Interviewer: The target is the sulfur carrier protein ThiS from Buchnera aphidicola: MIKIWVNDSQIKLNIPYSISNLIDTLKLDINGIAFAVNSTVISDSNWINNFLKDGDKIVVFHAINGG

The starting antibody Fv, numbered sequentially along each chain, is: VH: QVQLQQWGAGLLKPSETLSLTCAVYGGSVSSGYLSWIRQPPGKGLEWIGEIYRSSITNYNPSLKSRVTISVDTSKNQFSLKLSSVTAADTAVYYCARRTYGLGGYDFDNWGQGTLVTVSS VL: DVVMTQSPLSLPVTPGEPASISCRSSQSLVNDVDVSFLDWYLQKPGQSPQLLIYLASYRASGVPDRFSGSGSGTDFTLKISRVEAEDVGVYYCMQTLHLPYTFGQGTKVEIK

Modelled complex:
């Protein structure tokens, strides 16, 4: 069990998730979005291998205003 | 329950392009990582590559110049192309889908395999 | 590439007895959150590989509890507490931390 924050909302995960697992779970549209984990932006090539740990703070934001 | 079914030509001449297709039933090609793995007859397994969300790819560097994995979301299918084949590319090719589900365990589904033989 | 080395490569077994398979990696498979990226597969004769264990120690859905995985870092073990006739086939370990992902050579388990 790990607890993370996504844009200040808490999410509990039963096993470690990568960013890609989280994207699929939250059904996010990836067009124009970026992820920062603890203030570090994670490139899309690293979403599969960047695993989240207990207490991680994730910010999901649009890198370009798409509407 | 997710199932993967695959097809494609099983006999090629050297220099041709290998082309295989995998259909996903009971799940979406937009979910998880979609992979191709091969196994030469009587030998072990080799990871070829993967695609995520129709666009994010990782390829085995030993094959990267010759391999393309792509997704057709309208048909819920993904494909492998491997150009300029030689006898060394003779193998059973598998499609597979890898994900962690909401219950916290990995979903792992493999196609039935397709023997591709490269001859003279 | 990360080299995955399995031992033994051939494992004749008697039904009802335990079996153990070792997998060693040339690089650590543990990331900065203490997750070991090591999976175990069984390929039964004439079939596609099937997942048994993921992330070193988690059983995949439908896998009997006689299968267990252990280890961390570079040394991993798959154990079968009581081998059954249906457990024959080739067992592969696979690492999924370092690109390209790589498999061990396989361990053929057969009834003696």
């Amino acid at each position: 069990m790990i607890k993370i924050w996504v844009n200040d909302s808490q999410i509990k995960l039963n096993i470690p998730y990568s960013i890609s697992n989280l994207i699929d779970t939250l059904k996010l549209d990836i067009n124009g979005i970026a992820f920062a984990v603890n203030s570090t932006v994670i490139s899309d090539s690293n979403w599969i291998n960047n695993f989240l740990k207990d207490g991680d703070k994730i910010v999901v934001f649009h890198a370009i205003n798409g509407g | 329950q997710v199932q993967l079914q695959q097809w494609g030509a099983g006999l090629l001449k050297p220099s041709e392009t290998l082309s295989l297709t995998c259909a996903v039933y009971g799940g979406s090609v937009s979910s998880g990582y979609l992979s191709w793995i091969r196994q030469p007859p009587g030998k072990g397994l080799e990871w070829i590559g993967e695609i995520y969300r129709s666009s994010i790819t990782n390829y085995n560097p030993s094959l990267k110049s010759r391999v393309t994995i792509s997704v057709d979301t309208s048909k819920n299918q993904f494909s492998l192309k491997l150009s300029s084949v030689t006898a060394a590319d003779t193998a059973v090719y598998y499609c597979a889908r890898r994900t962690y589900g909401l219950g916290g365990y990995d979903f792992d589904n493999w196609g039935q395999g397709t023997l591709v033989t490269v001859s003279s | 590439d990360v080299v995955m080395t399995q031992s033994p490569l051939s494992l004749p077994v008697t039904p009802g007895e335990p079996a153990s398979i070792s997998c060693r990696s040339s690089q650590s498979l543990v990331n900065d959150v203490d997750v070991s990226f090591l999976d175990w597969y069984l390929q039964k004769p004439g079939q596609s590989p099937q997942l048994l264990i993921y992330l070193a120690s988690y059983r995949a859905s439908g896998v009997p509890d006689r299968f267990s995985g252990s280890g961390s870092g570079t040394d991993f073990t798959l154990k079968i507490s009581r081998v059954e006739a249906e457990d024959v086939g080739v067992y592969y370990c696979m690492q999924t931390l370092h690109l390209p992902y790589t498999f061990g050579q396989g361990t053929k388990v057969e009834i003696k």

Designer: Every structure and binding outcome here is computed, not measured.

Interviewer: How does heavy-chain p.Tyr33Trp affect the bound state?

Designer: It is predicted to be essentially unaltered. Neither CDR-H1 ring gives a credible docking, so the starting design remains the parent.

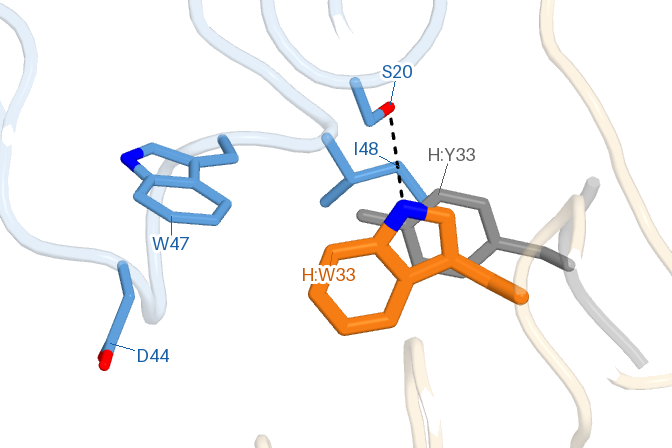
Heavy-chain p.Tyr33Trp near target Ser20, Trp47 and Ile48, with the old side chain gray, the new orange and the target blue. Here and below, any dashes link polar atoms that lie close in one sampled model; some don't hold up in repeat predictions, and the text doesn't count them.

Interviewer: Your verdict on heavy-chain p.Arg53Thr and p.Tyr100Gly with light-chain p.Tyr101Ser?

Designer: A predicted hindrance. Side chains shrink in CDR-H2, CDR-H3 and CDR-L3, but without a reliable pose, contacts cannot explain the loss.

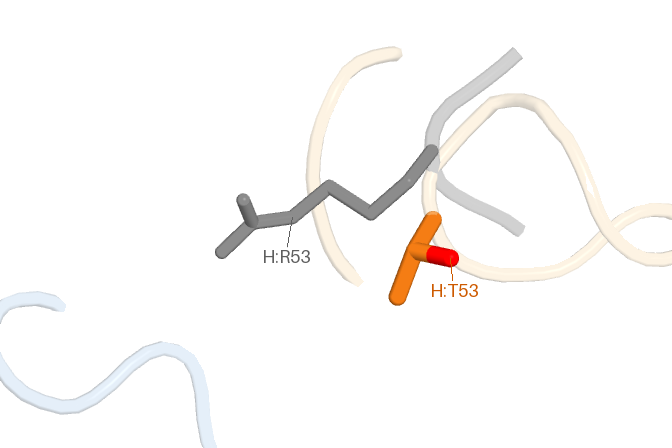
Heavy-chain p.Arg53Thr, superimposed, with no target residue close enough to draw.

Interviewer: What impact do heavy-chain p.Gly32Asn, p.Tyr33His and p.Thr99Gln have on binding?

Designer: Negative, the model suggests. These polar replacements in CDR-H1 and CDR-H3 leave the docking unresolved.

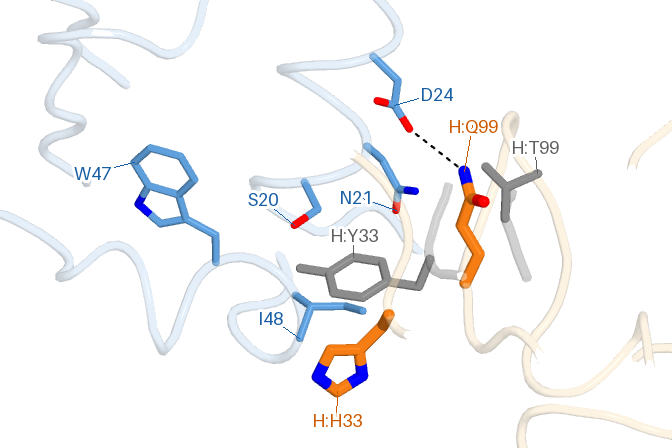
Heavy-chain p.Tyr33His and p.Thr99Gln near target Ser20, Asn21 and Asp24.

Interviewer: How does light-chain p.Asn31Tyr change affinity?

Designer: Predicted affinity barely moves. An extra ring in CDR-L1 does not settle the pose.

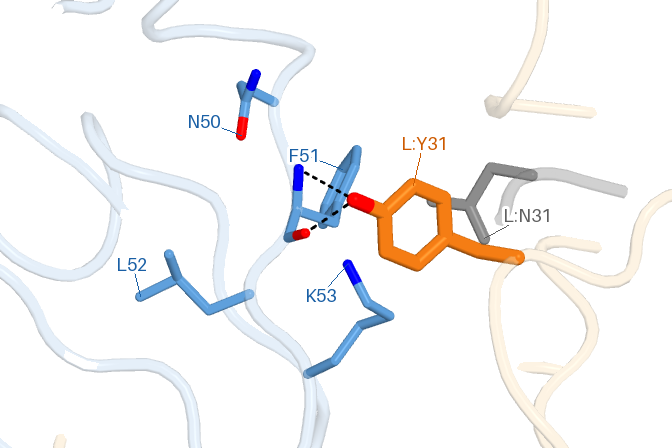
Light-chain p.Asn31Tyr near target Phe51 and Lys53.

Interviewer: What happens to the bound state with heavy-chain p.Ser30Lys, p.Gly32Asp, p.Glu50Met and p.Tyr52Gly?

Designer: It is destabilised in the model. CDR-H1 gains charges while CDR-H2 loses an acid and a ring, with no trustworthy contacts to show which matters.

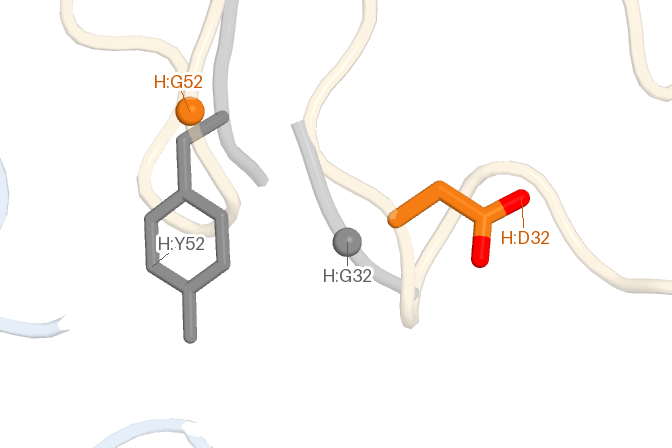
Heavy-chain p.Tyr52Gly and p.Gly32Asp, superimposed, with no target residue within drawing range.

Interviewer: Is heavy-chain p.Tyr100Arg a help or a hindrance?

Designer: A computed hindrance. CDR-H3 trades a ring for a flexible cation, and the placement stays too uncertain to say why that hurts.

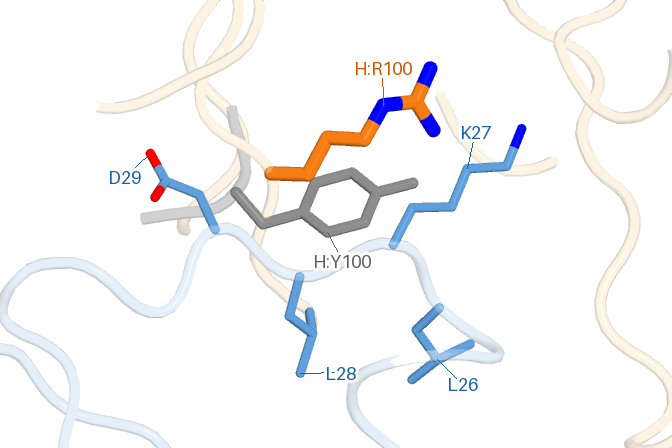
Heavy-chain p.Tyr100Arg, superimposed, near target Lys27 and Asp29.

Interviewer: How would you describe the impact of heavy-chain p.Tyr33Trp and p.Tyr100His with light-chain p.Asp32Arg?

Designer: Positive for predicted binding, and this candidate becomes the parent. A defined pose emerges. Heavy-chain Trp33 hydrogen-bonds to target Ser20 and lies against it and Ile48, while heavy-chain His100 hydrogen-bonds to target Asn21.

In CDR-L1, Arg32 hydrogen-bonds to the target's Phe51 backbone and forms a salt bridge with its Asp56, which an aspartate would repel, although the target's positive Lys53 is also close. Tryptophan alone made little difference, so the gain seems to need at least one of the other edits.

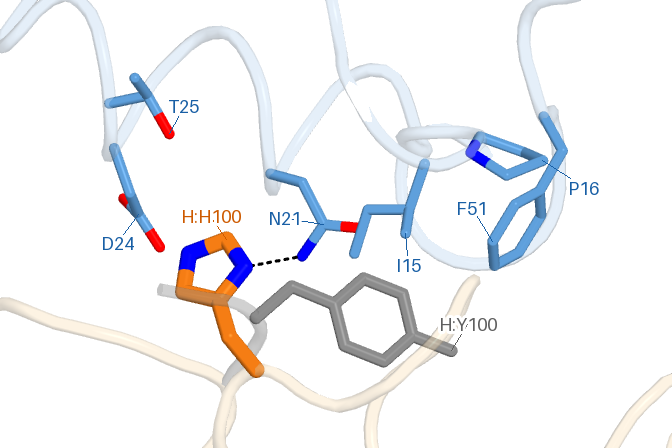
Heavy-chain p.Tyr100His near target Asn21, Asp24 and Thr25.

Interviewer: What does light-chain p.Arg32Pro do to affinity?

Designer: It lowers predicted affinity. Proline keeps no lasting contact, giving up the bonds to target Phe51 and Asp56. Those apparently outweigh both relief from Lys53's charge and new packing of heavy-chain Tyr105 on target Pro16.

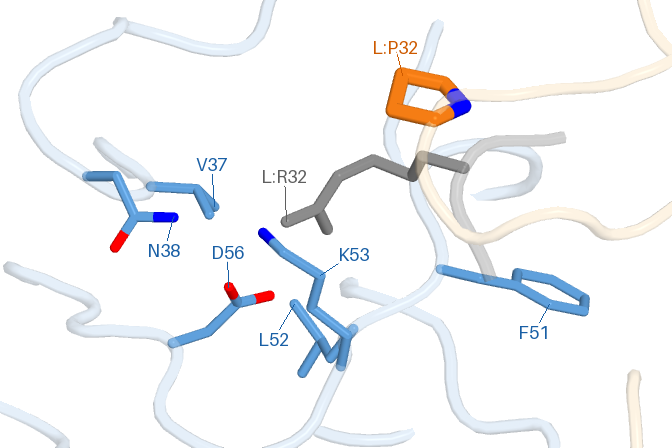
Light-chain p.Arg32Pro near target Phe51, Lys53 and Asp56.

Interviewer: How does the bound state respond to heavy-chain p.Ile56Arg and p.Tyr105Pro with light-chain p.Tyr101Gly?

Designer: It is predicted to be destabilised. In CDR-H2, Arg56 keeps isoleucine's packing on target Asp44 and Trp47, adding a salt bridge to Asp44 and hydrogen bonds to the Ile30 and Ile33 backbones. But removing the tyrosines takes away their contact around target Ile48, and heavy-chain Gly32 and Tyr52 lose interactions with target Asp24. New bonds may not repay disruption elsewhere.

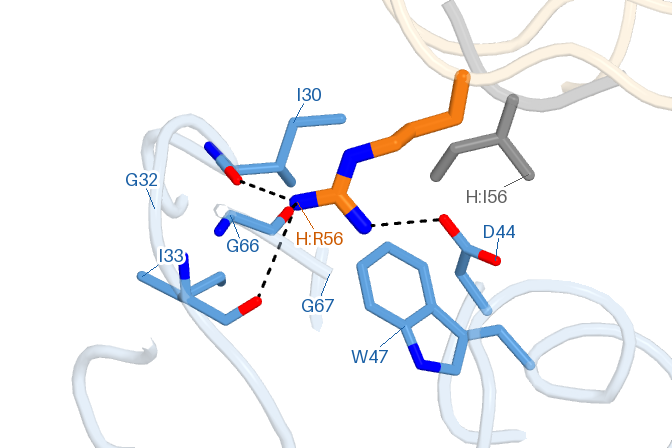
Heavy-chain p.Ile56Arg near target Ile30, Ile33, Asp44 and Trp47.

Interviewer: Your verdict on heavy-chain p.Gly32Asp, p.Tyr52Phe and p.Ser55Arg with light-chain p.Phe37Tyr?

Designer: A large predicted hindrance, with no dependable pose left. In the parent, heavy-chain Tyr52 hydrogen-bonds to target Asp24 and the Ser20 backbone, using a hydroxyl that phenylalanine lacks. Heavy-chain Gly32's backbone also bonds to that aspartate, so an acid there could be repelled. The other edits alter residues touching target Ile30 and Phe51, and blame cannot be separated.

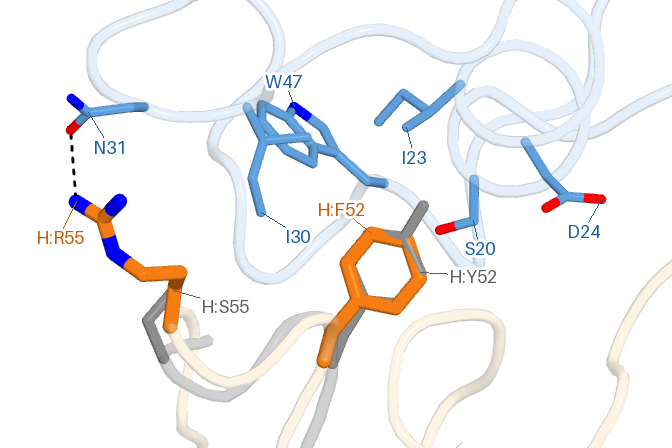
Heavy-chain p.Tyr52Phe and p.Ser55Arg near target Ser20, Asp24 and Ile30.

Interviewer: How do heavy-chain p.Trp33Asn, p.Tyr52Met and p.Gly101Leu with light-chain p.Asn31Met affect binding?

Designer: Very negatively in the model, and the docking becomes uncertain. Heavy-chain Trp33 and Tyr52 together covered target Ser20, Trp47 and Ile48. Losing their broad rings plausibly matters more than changing the other positions, which only grazed the target.

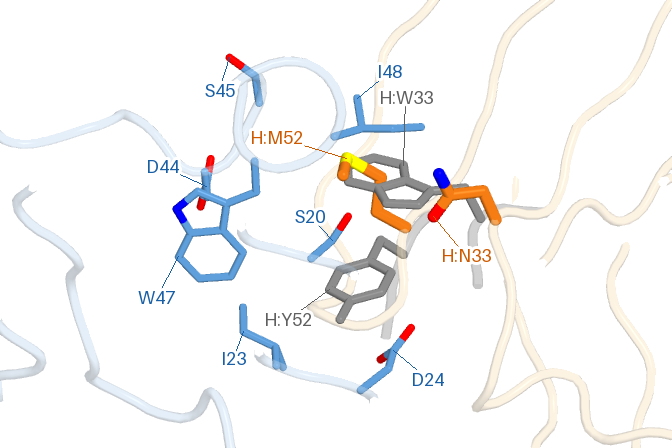
Heavy-chain p.Tyr52Met and p.Trp33Asn, overlaid on the parent's pose, near target Ser20, Trp47 and Ile48.

Interviewer: How is affinity changed by heavy-chain p.Ser30Glu, p.Tyr52Asp, p.Arg53Gln and p.Tyr105Arg?

Designer: Predicted affinity falls sharply, and the pose is lost. Heavy-chain Arg53 made a salt bridge with target Asp24. This candidate neutralises it and introduces acids nearby, likely turning attraction into repulsion. It also removes the rings resting on target Trp47 and Ile48.

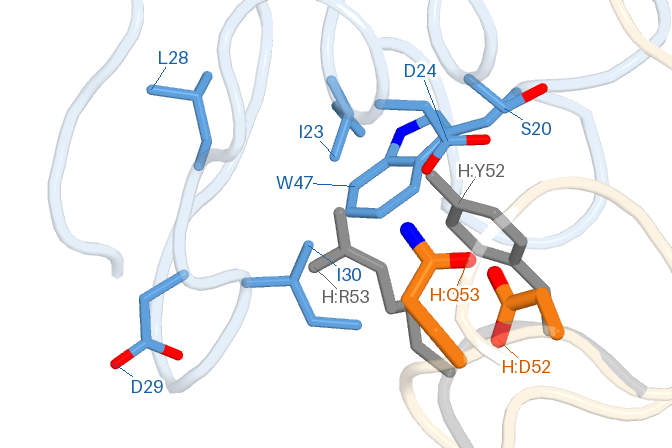
Heavy-chain p.Tyr52Asp and p.Arg53Gln, overlaid on the parent's pose, near target Asp24, Leu28 and Ile30.

Interviewer: How would you characterise the bound state with light-chain p.Leu99Phe?

Designer: Stabilised, by prediction, making this the parent. The CDR-L3 leucine only brushed target Ser45, whereas phenylalanine also reaches Asn46, Ile48 and Asn49. The ring may fit this surface better, but its contacts are faint and heavy-chain His100 loses its hydrogen bond to target Asn21, so the explanation is incomplete.

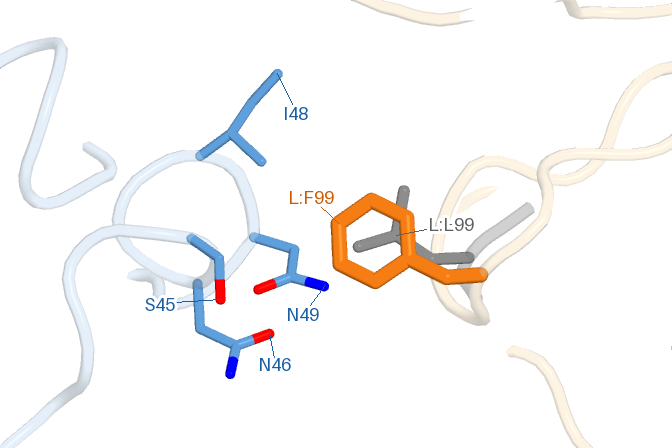
Light-chain p.Leu99Phe near target Ser45, Asn46, Ile48 and Asn49.

Interviewer: Do heavy-chain p.Trp33Tyr and light-chain p.Phe37Leu and p.Leu97Tyr help or hinder?

Designer: They hinder predicted binding. Heavy-chain Tyr33 retains the bond to target Ser20 but no longer reaches Trp47. Light-chain Leu37 loses contact with target Phe51, and light-chain Tyr97 drops the backbone hydrogen bond to target Asn49. Heavy-chain bonds to target Asp24 and Ser45 also go, suggesting a wider loosening.

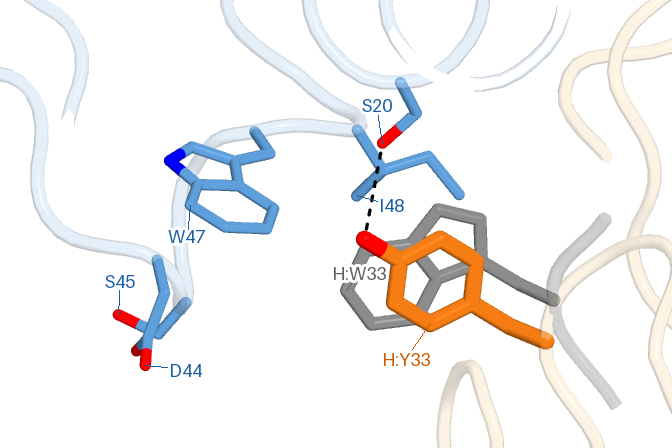
Heavy-chain p.Trp33Tyr near target Ser20, Trp47 and Ile48.

Interviewer: What is the impact of light-chain p.Leu97Phe alone?

Designer: Negative for modelled binding. This CDR-L3 residue keeps its backbone bond to target Asn49 but stops packing there, and heavy-chain Leu102 leaves target Ile15. Light-chain Val35 gains contact with target Phe51, apparently too little compensation. Together with the tyrosine candidate, this suggests leucine fits better than a ring.

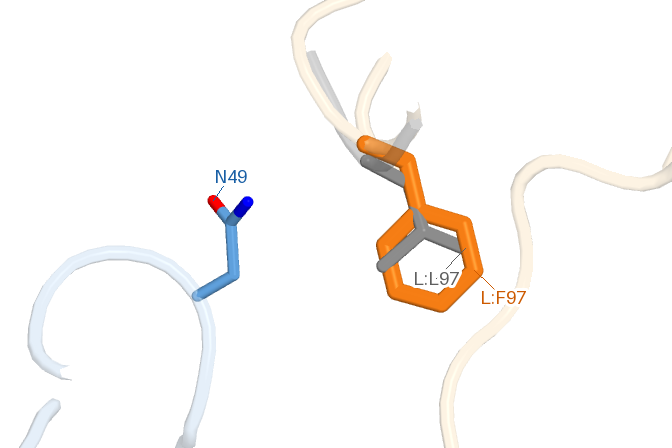
Light-chain p.Leu97Phe beside target Asn49.

Interviewer: How do heavy-chain p.Ser31Glu and light-chain p.Val33Ala, p.Phe37Leu and p.Leu55Trp change affinity?

Designer: They raise predicted affinity, and all are kept. In CDR-L2, Leu55 had no stable contact, but Trp55 lies against target Pro16 and Phe51, good nonpolar partners for an indole. Light-chain Leu37 keeps Phe51 but leaves Asn49, and light-chain Ala33 touches Phe51 and Lys53 more lightly than valine did.

Heavy-chain residue 31 still just skims target Asp24, and heavy-chain His100 regains its bond to target Asn21. The tryptophan is a plausible contributor, though no edit is isolated.

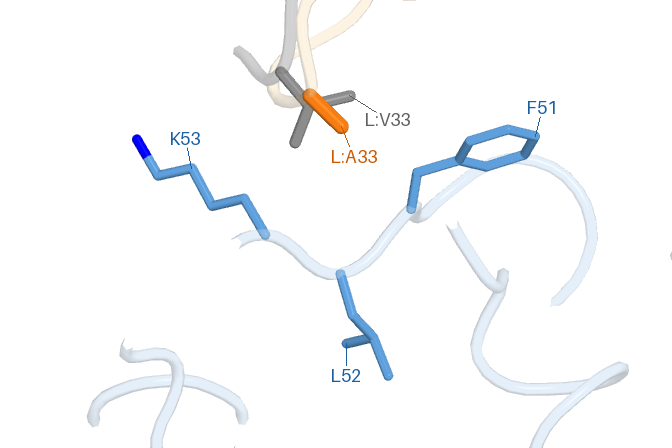
Light-chain p.Val33Ala near target Phe51, Leu52 and Lys53.

Interviewer: Which design comes out best overall?

Designer: That candidate, carrying heavy-chain p.Ser31Glu, p.Tyr33Trp and p.Tyr100His with light-chain p.Asp32Arg, p.Val33Ala, p.Phe37Leu, p.Leu55Trp and p.Leu99Phe. Its predicted binding is far better than the start's, with moderate confidence in the interface.

Its sequence is: VH: QVQLQQWGAGLLKPSETLSLTCAVYGGSVSEGWLSWIRQPPGKGLEWIGEIYRSSITNYNPSLKSRVTISVDTSKNQFSLKLSSVTAADTAVYYCARRTHGLGGYDFDNWGQGTLVTVSS VL: DVVMTQSPLSLPVTPGEPASISCRSSQSLVNRADVSLLDWYLQKPGQSPQLLIYWASYRASGVPDRFSGSGSGTDFTLKISRVEAEDVGVYYCMQTLHFPYTFGQGTKVEIK

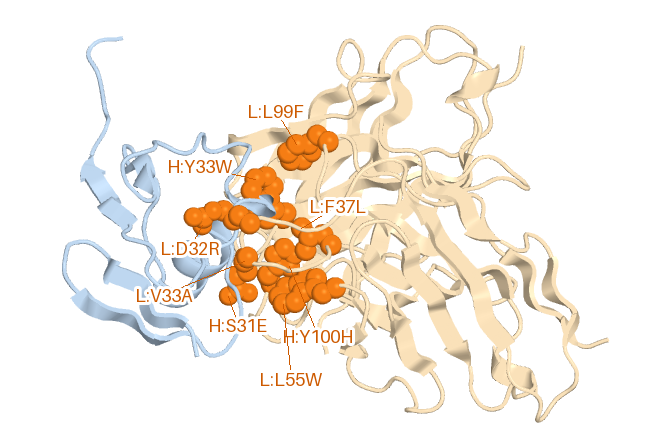
The whole complex, target pale blue and binder pale orange, with side chains changed from the start as orange spheres.

Interviewer: What does this target want from a binder?

Designer: The predictions favor heavy-chain rings that both pack and hydrogen-bond: Trp33 and Tyr52 around target Ser20, Asp24, Trp47 and Ile48, and His100 at target Asn21. Target Asp24 also suits heavy-chain Arg53's positive charge and Gly32's backbone.

On the light chain, they favor Arg32 facing target Asp56, nonpolar Val35, Leu37 and Trp55 around target Phe51, and Leu97 and Phe99 at target Asn49.

They disfavor proline at light-chain 32 and rings at light-chain 97. Less certainly, since those edits came in groups, they argue against replacing heavy-chain Tyr52, shrinking heavy-chain Trp33, or putting acids at heavy-chain 32 and 52, beside the target's Asp24.